Researcher: What surface does this minibinder cover on its target, the HTH-type transcriptional regulator SarZ?

The target sequence is: MTNTTAPDKSLSATKVSNVDLQLCFALYSASLSMTKTYKPLLSKLKLTYPQYLVLLVLWEKDGMTVNSISERLFSDSGTLTPLLKRLEKLGMIQRQRAREDERKVIITLTEAGRLLQTESTNVHSQIACSTGCTITELQALNNQLIMLRTNLIKNLNTV

The starting binder is: QETLDEVFEDIMRELEEKKKEAEDDEEDVELIEQAIKQAEFFYKTFGDKEMMKLFRDFTRKAFQ

The predicted pose of the binder on its target:
């Protein structure tokens, strides 16, 4: 891009600027490609990708508030509420107000929602095949992405 | 020979056409709308013609 650093053969400062732009695009394009890869697999389960993410959270820990789910998904309750209503209509979850605070909505899995978890192993297996990566390679990539996200969020909170 | 603005305009036109074609699939429409916002972000923030060409190549493949 712009070349404002001391010249040398490598032009390292310019390459660094291009690398961060390339990374930003790579993260976006990989994310979109991943979502599109999930779509046909999840359609067989009558789920969208965001609905599937909610179920993944609940399969790990059931009985969460809408706010807790939104925090785990880096989202907000306004975005999640219509999505949760559709999951309830599908018979996968129940939404109930908490006894101690009617402003809090608790999300629990139905029996059908719990049984659907067995299909998630098949989805993850087919996704792994689509990436062309070994399980070890996917784990390493995931760890690096988690570290990147953690560092970026930390810096946003301190700046 | 293409300008940055011409590449960006191609991207926006093509994505709007794909959005119209996908109108019955809410999930696809949302993905296309995300792509439109991302194209605007790259165009306004970086203004880099070669990156926008890569963006255009990618969206042509992803939404075909």
């Amino acid at each position: 891009m712009t070349n404002t650093t001391a010249p040398d053969k490598s032009l390292s400062a310019t390459k660094v600027s291009n690398v961060d732009l390339q990374l930003c695009f790579a993260l976006y394009s990989a994310s979109l490609s991943m979502t599109k890869t999930y779509k046909p697999l999840l359609s067989k389960l009558k789920l969208t990708y965001p609905q599937y993410l909610v179920l993944l959270v609940l399969w790990e820990k059931d009985g969460m508030t809408v706010n807790s789910i939104s925090e785990r998904l880096f989202s907000d309750s306004g975005t999640l509420t219509p999505l949760l209503k559709r999951l309830e209509k599908l018979g996968m979850i129940q939404r109930q107000r908490a006894r101690e605070d009617e402003r809090k909505v608790i999300i629990t899995l139905t029996e059908a929602g719990r049984l659907l978890q067995t299909e998630s192993t098949n989805v993850h297996s087919q996704i792994a095949c689509s990436t062309g990566c070994t399980i070890t390679e996917l784990q390493a990539l995931n760890n690096q992405l988690i570290m990147l996200r953690t560092n970026l969020i930390k810096n946003l909170n301190t700046v | 020979q293409e300008t940055l603005d011409e590449v960006f305009e191609d991207i926006m036109r093509e994505l709007e056409e794909k959005k119209k074609e996908a109108e019955d699939d809410e999930e696809d429409v949302e993905l296309i709308e995300q792509a439109i916002k991302q194209a605007e972000f790259f165009y306004k923030t970086f203004g880099d013609k070669e990156m926008m060409k890569l963006f255009r190549d990618f969206t042509r493949k992803a939404f075909q």

Modeller: Mostly a helical face that runs from the target's nonpolar and aromatic L21, C24, F25, Y28 and L32 to its positively charged K36 and K39. The binder lays its second and third helices across it. All structures and binding effects here come from computation rather than experiment. Each design is compared with the parent, meaning the best design so far.

Researcher: The binder's Q34, in helix 2, only grazes target Y28. What does Q34D do?

Modeller: It is expected to enhance affinity, and this design becomes the parent. The aspartate also just grazes Y28, so the contacts do not explain the gain.

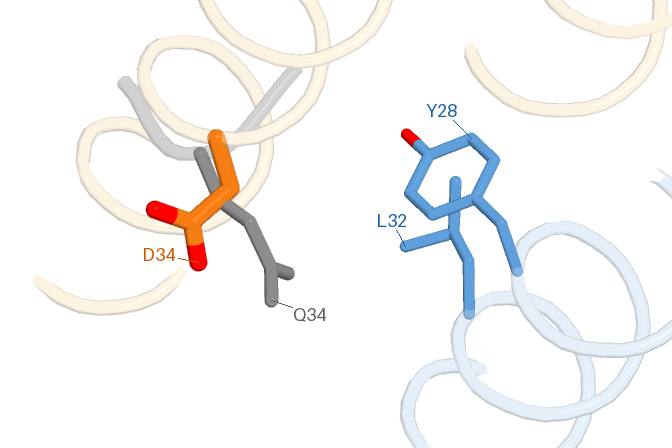
Q34D is shown near target Y28 and L32, with the old side chain gray, the new one orange and target residues blue. These views use one predicted model apiece and draw its polar contacts as dashes; a bond that most other predictions lack is treated as absent in the text.

Researcher: F42, also in helix 2, rests against target C24 and F25. How does F42K fare?

Modeller: Predicted affinity is far lower, and the binder cannot be placed reliably. Lysine probably fails to replace the ring's nonpolar surface, and its charge would be costly to bury.

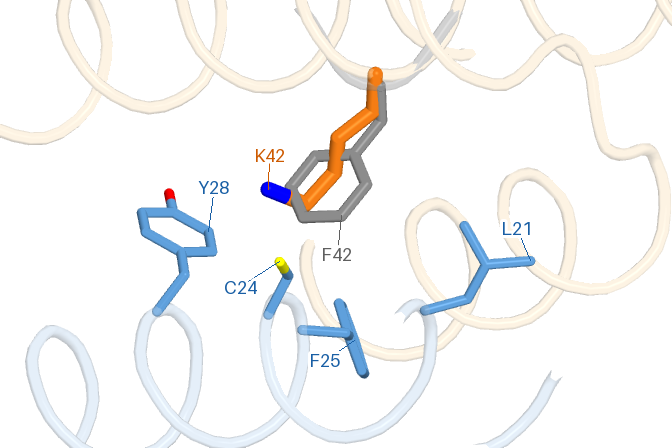
F42K is laid onto the parent's pose beside target L21, C24, F25 and Y28.

Researcher: What about Q38Y, where the helix 2 glutamine lies against target Y28?

Modeller: That design is predicted to bind worse. Tyrosine still meets Y28, and binder A62 gains contact with target K36, so there is no obvious lost interaction. The rigid ring may be too bulky for this spot.

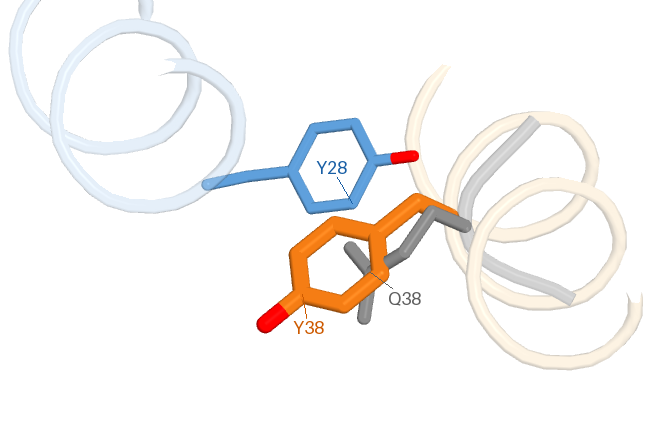
Q38Y is shown with target Y28.

Researcher: And F42Y, adding a hydroxyl to the ring that covers target C24 and F25?

Modeller: It is expected to reduce affinity. The ring keeps both contacts and adds a hydrogen bond to the C24 backbone, while binder E27 trades packing for a salt bridge with target K39. The new hydrogen bond may not repay the cost of stripping water from the hydroxyl.

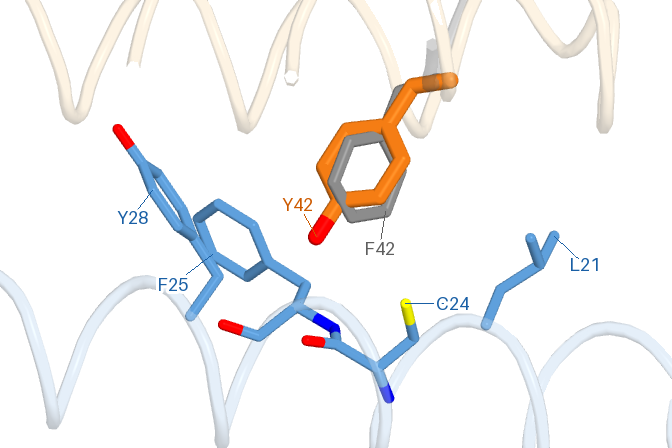
F42Y appears among target L21, C24, F25 and Y28.

Researcher: L31 in helix 2 sits against target L32 and T35. What follows from L31Y?

Modeller: The design is expected to be a much weaker binder. Tyrosine keeps L32 but loses T35, and binder D28 stops packing against target K39. A broad ring probably cannot settle where leucine fits.

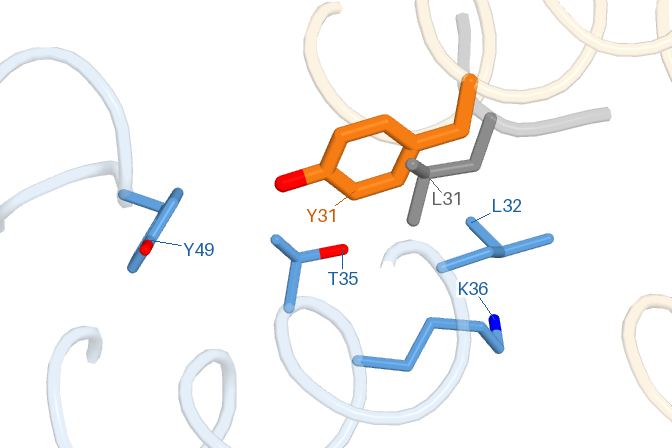
L31Y is drawn with target L32, T35, K36 and Y49.

Researcher: Q38L+F58Y changes the glutamine beside target Y28 and a helix 3 ring that spans target F25, S29 and L32. What is the result?

Modeller: It is predicted to bind far worse, with no dependable bound arrangement. A buried hydroxyl at position 58 is a plausible cause, but the substitutions come together, so neither can be singled out.

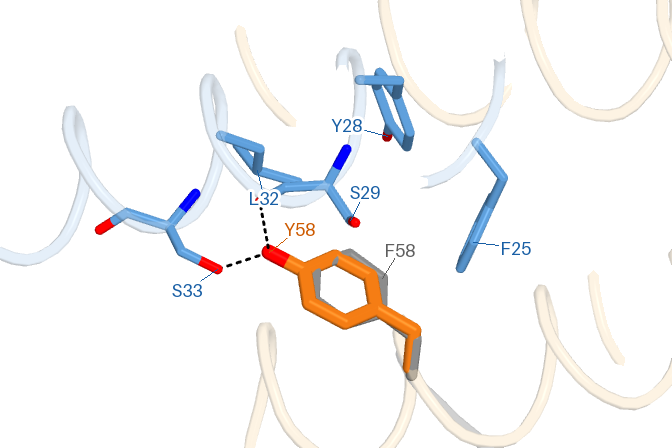
F58Y is shown with target F25, Y28, S29, L32 and S33.

Researcher: A62, near the end of helix 3, hydrogen bonds through its backbone to target K36. How does A62E compare?

Modeller: Predicted affinity is lower. Glutamate keeps that bond and touches target L32 and K36, but binder D28 loses its packing against target K39. Fitting a larger, charged group beside a leucine may cost more than the nearby lysine returns.

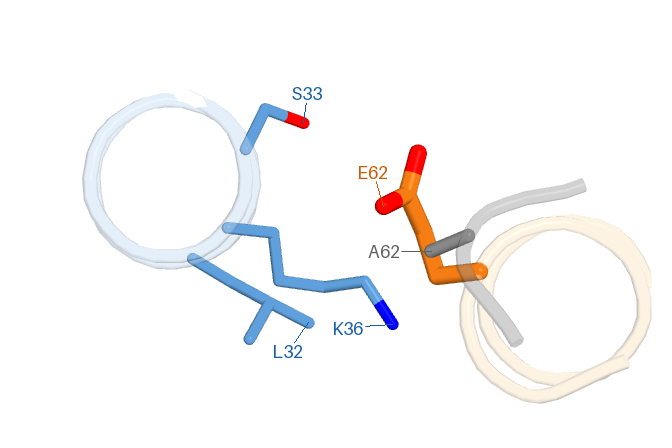
A62E appears beside target L32, S33 and K36.

Researcher: D28, early in helix 2, leans on target K39 and forms a salt bridge with it. What does D28P do?

Modeller: It is expected to reduce affinity sharply, and the binder's placement becomes uncertain. Proline removes both the negative charge and a backbone amide hydrogen, so it likely costs the bridge and may disturb the helix.

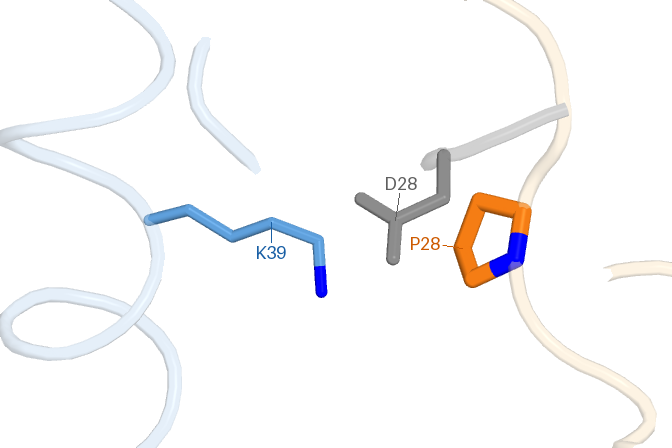
D28P is overlaid on the parent's pose near target K39.

Researcher: The parent's D34 makes only glancing contact with target Y28. What about D34Y?

Modeller: That is predicted to bind worse, although tyrosine makes fuller contact with Y28. Perhaps the negative charge is worth more here than added packing.

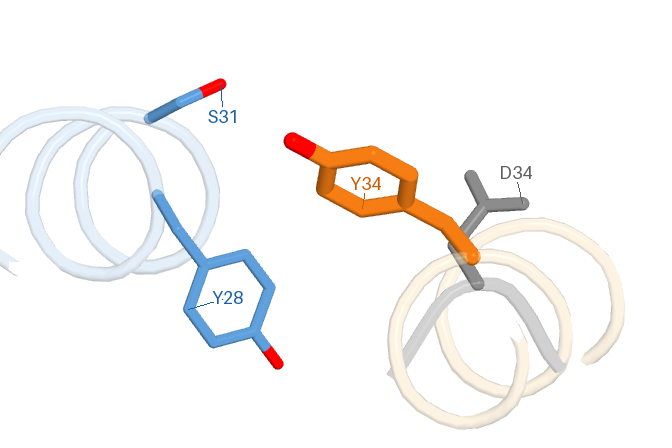
D34Y is drawn with target Y28 and S31.

Researcher: D28E+Q38M alters the aspartate paired with target K39 and the glutamine against target Y28. How does it fare?

Modeller: Predicted affinity is higher, and both substitutions join Q34D in the parent. Binder E28 forms salt bridges with target K36 as well as K39, while M38 stays against target Y28. Glutamate's longer reach and methionine's flexible, nonpolar chain could each help, but their contributions are not separated.

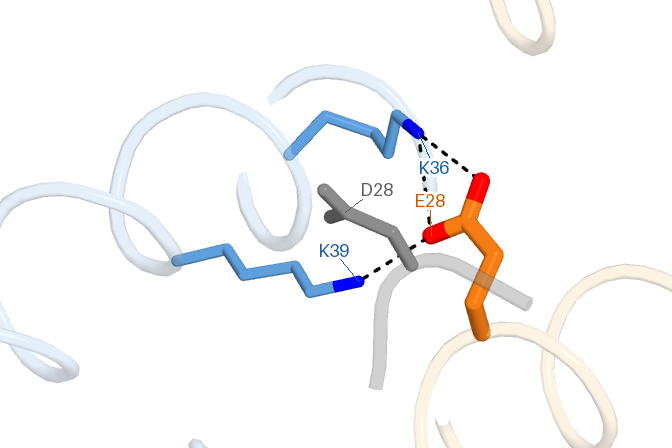
D28E is shown with target K36 and K39.

Researcher: In helix 2, L31 contacts target L32 and T35, and Y43 hydrogen bonds to the backbone of target T5. What happens with L31H+Y43L?

Modeller: A much weaker binder is expected, and no trustworthy complex emerges. Histidine may be too polar or the wrong shape for position 31, and leucine at 43 lacks tyrosine's hydroxyl. Either or both could be responsible.

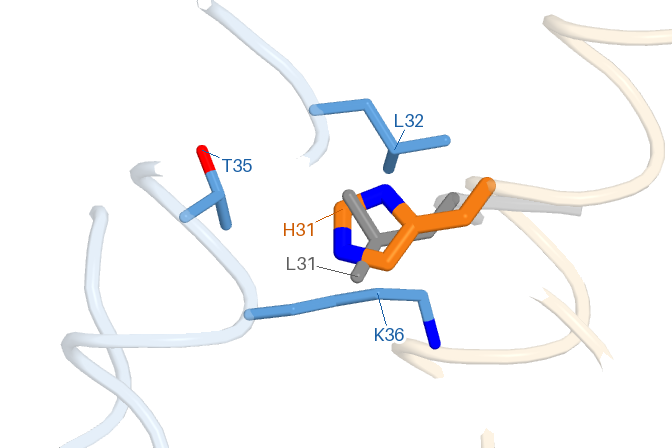
L31H appears with target L32, T35 and K36.

Researcher: L54 in helix 3 just brushes target F25. What does L54R do?

Modeller: The design is predicted to bind better and becomes the parent. Arginine lies against F25, probably because its longer chain reaches the ring. Its flat, positive tip may also interact favorably with the aromatic face.

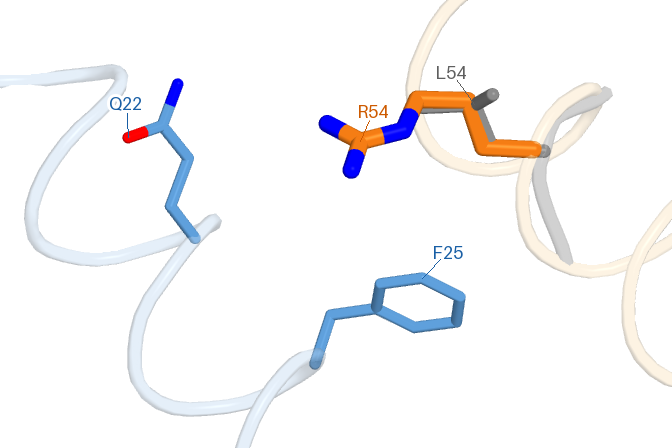
L54R is drawn beside target Q22 and F25.

Researcher: And M38V, shortening the side chain that rests on target Y28?

Modeller: Predicted affinity is about the same, so the parent keeps methionine. Valine still contacts Y28, which suggests that a modest nonpolar group is enough.

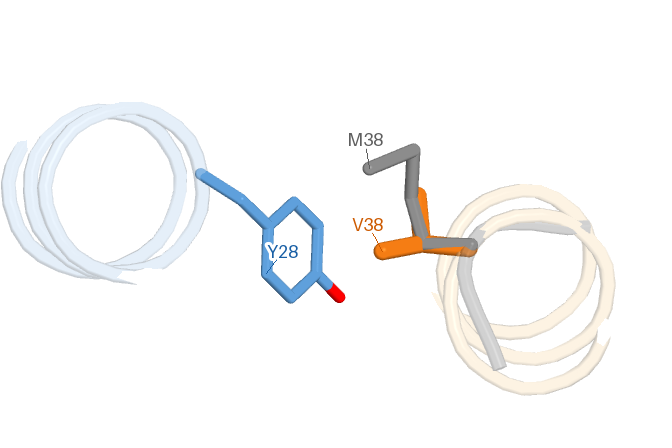
M38V is shown next to target Y28.

Researcher: How about A62Y, at the alanine whose backbone bonds to target K36?

Modeller: It is expected to reduce affinity greatly. The backbone bond survives, but the ring adds no packing, and binder E27 no longer rests on target K39. Together with A62E, this suggests that larger side chains are hard to accommodate here.

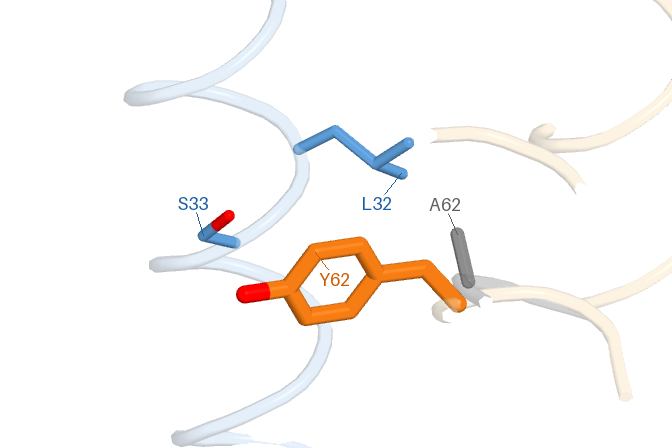
A62Y appears near target L32 and S33.

Researcher: The parent's E28 bridges target K36 and K39. What is the effect of E28K?

Modeller: Predicted affinity is much lower. Both bridges vanish, and the new lysine scarcely reaches K39, probably because like charges repel. Gains elsewhere do not compensate, including a salt bridge from binder E27 to K39 and contact between binder F46 and target C24.

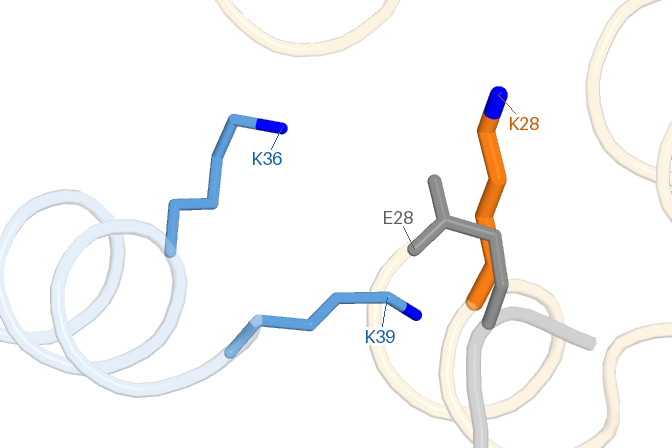
E28K is drawn with target K36 and K39.

Researcher: What does L31M do to the leucine's site against target L32 and T35?

Modeller: The design is predicted to bind about as well as the parent, which retains leucine. Methionine keeps both contacts and also reaches target K36. Its flexible, nonpolar chain seems to fit where tyrosine does not.

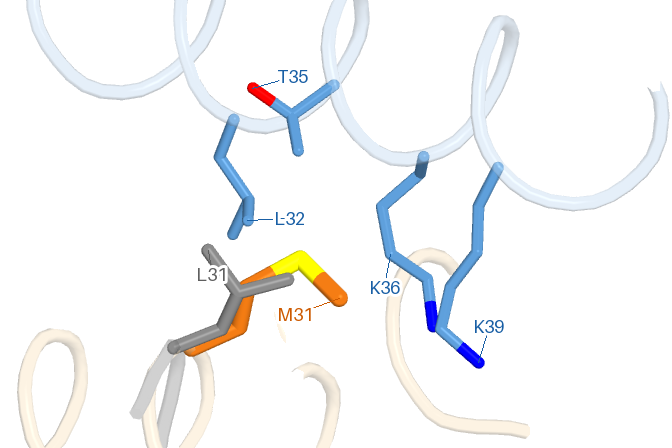
L31M is shown among target L32, T35, K36 and K39.

Researcher: F46 in helix 2 touches target L21, and F58 covers target F25, S29 and L32. How does F46I+F58S compare?

Modeller: It is expected to be a far weaker binder. Isoleucine holds on to L21, but serine loses L32 and only skims F25 and S29. Among other shifts, the binder's loop residue D48 leaves L21. The gap at position 58 is the likelier cause, though neither substitution appears alone.

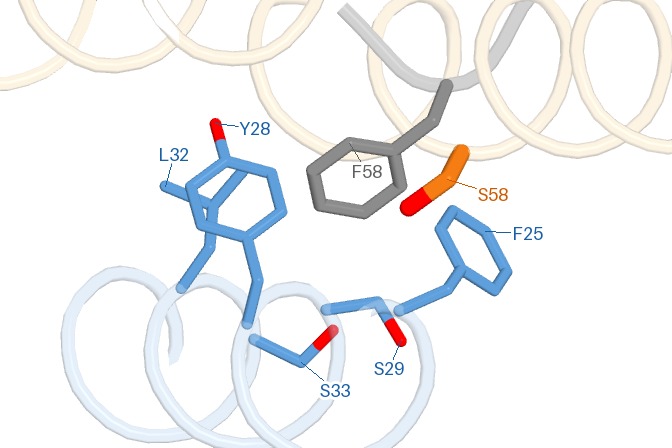
F58S appears with target F25, Y28, S29, L32 and S33.

Researcher: E27, near the start of helix 2, lies against target K39 and T48 and hydrogen bonds to the backbone of target Y49. What about E27T?

Modeller: It is predicted to bind worse. Threonine keeps only K39, and a new contact between binder L31 and target K36 does not make up the difference. Threonine is probably too short to reach T48 and Y49.

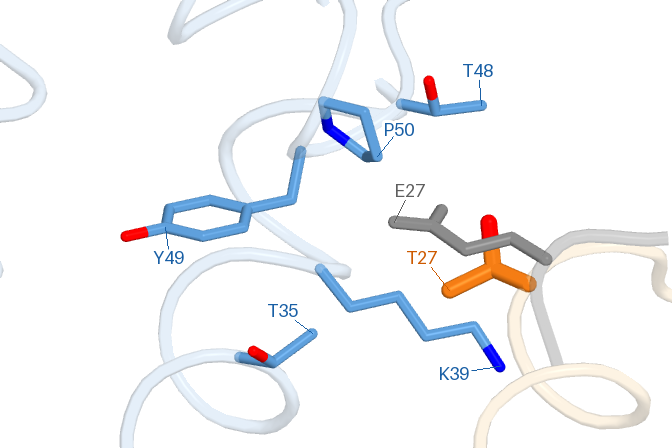
E27T is drawn with target T35, K39, T48, Y49 and P50.

Researcher: Which design is best overall?

Modeller: The one carrying D28E+Q34D+Q38M+L54R. It is predicted to bind far better than the start, and its interface is modelled with confidence.

Its sequence is: QETLDEVFEDIMRELEEKKKEAEDDEEEVELIEDAIKMAEFFYKTFGDKEMMKRFRDFTRKAFQ

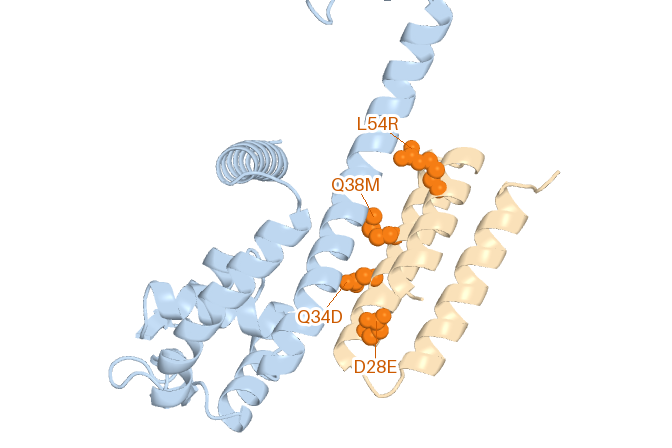
The whole final complex shows the target in pale blue and the binder in pale orange, with side chains that differ from the start as orange spheres.

Researcher: So what does this target want from a binder?

Modeller: The predictions favor nonpolar cover from target L21 to L32. Binder F42 does best as phenylalanine, and F58 probably does too, though it changes only alongside other substitutions. Binder F46, M51, F55 and F63 complete that cover. Position 31 suits leucine or methionine, position 38 accepts methionine or valine, and arginine is favored at 54, beside target F25.

Around target K36 and K39, the predictions favor long acidic side chains: binder E28 pairs with both lysines, and E27 reaches the backbone of target Y49. Aspartate is preferred at binder position 34, and a small alanine at 62. They argue against lysine at 28 or 42, proline at 28, a shorter side chain at 27, and tyrosine at 31, 34, 38, 42 or 62, even where it adds a contact.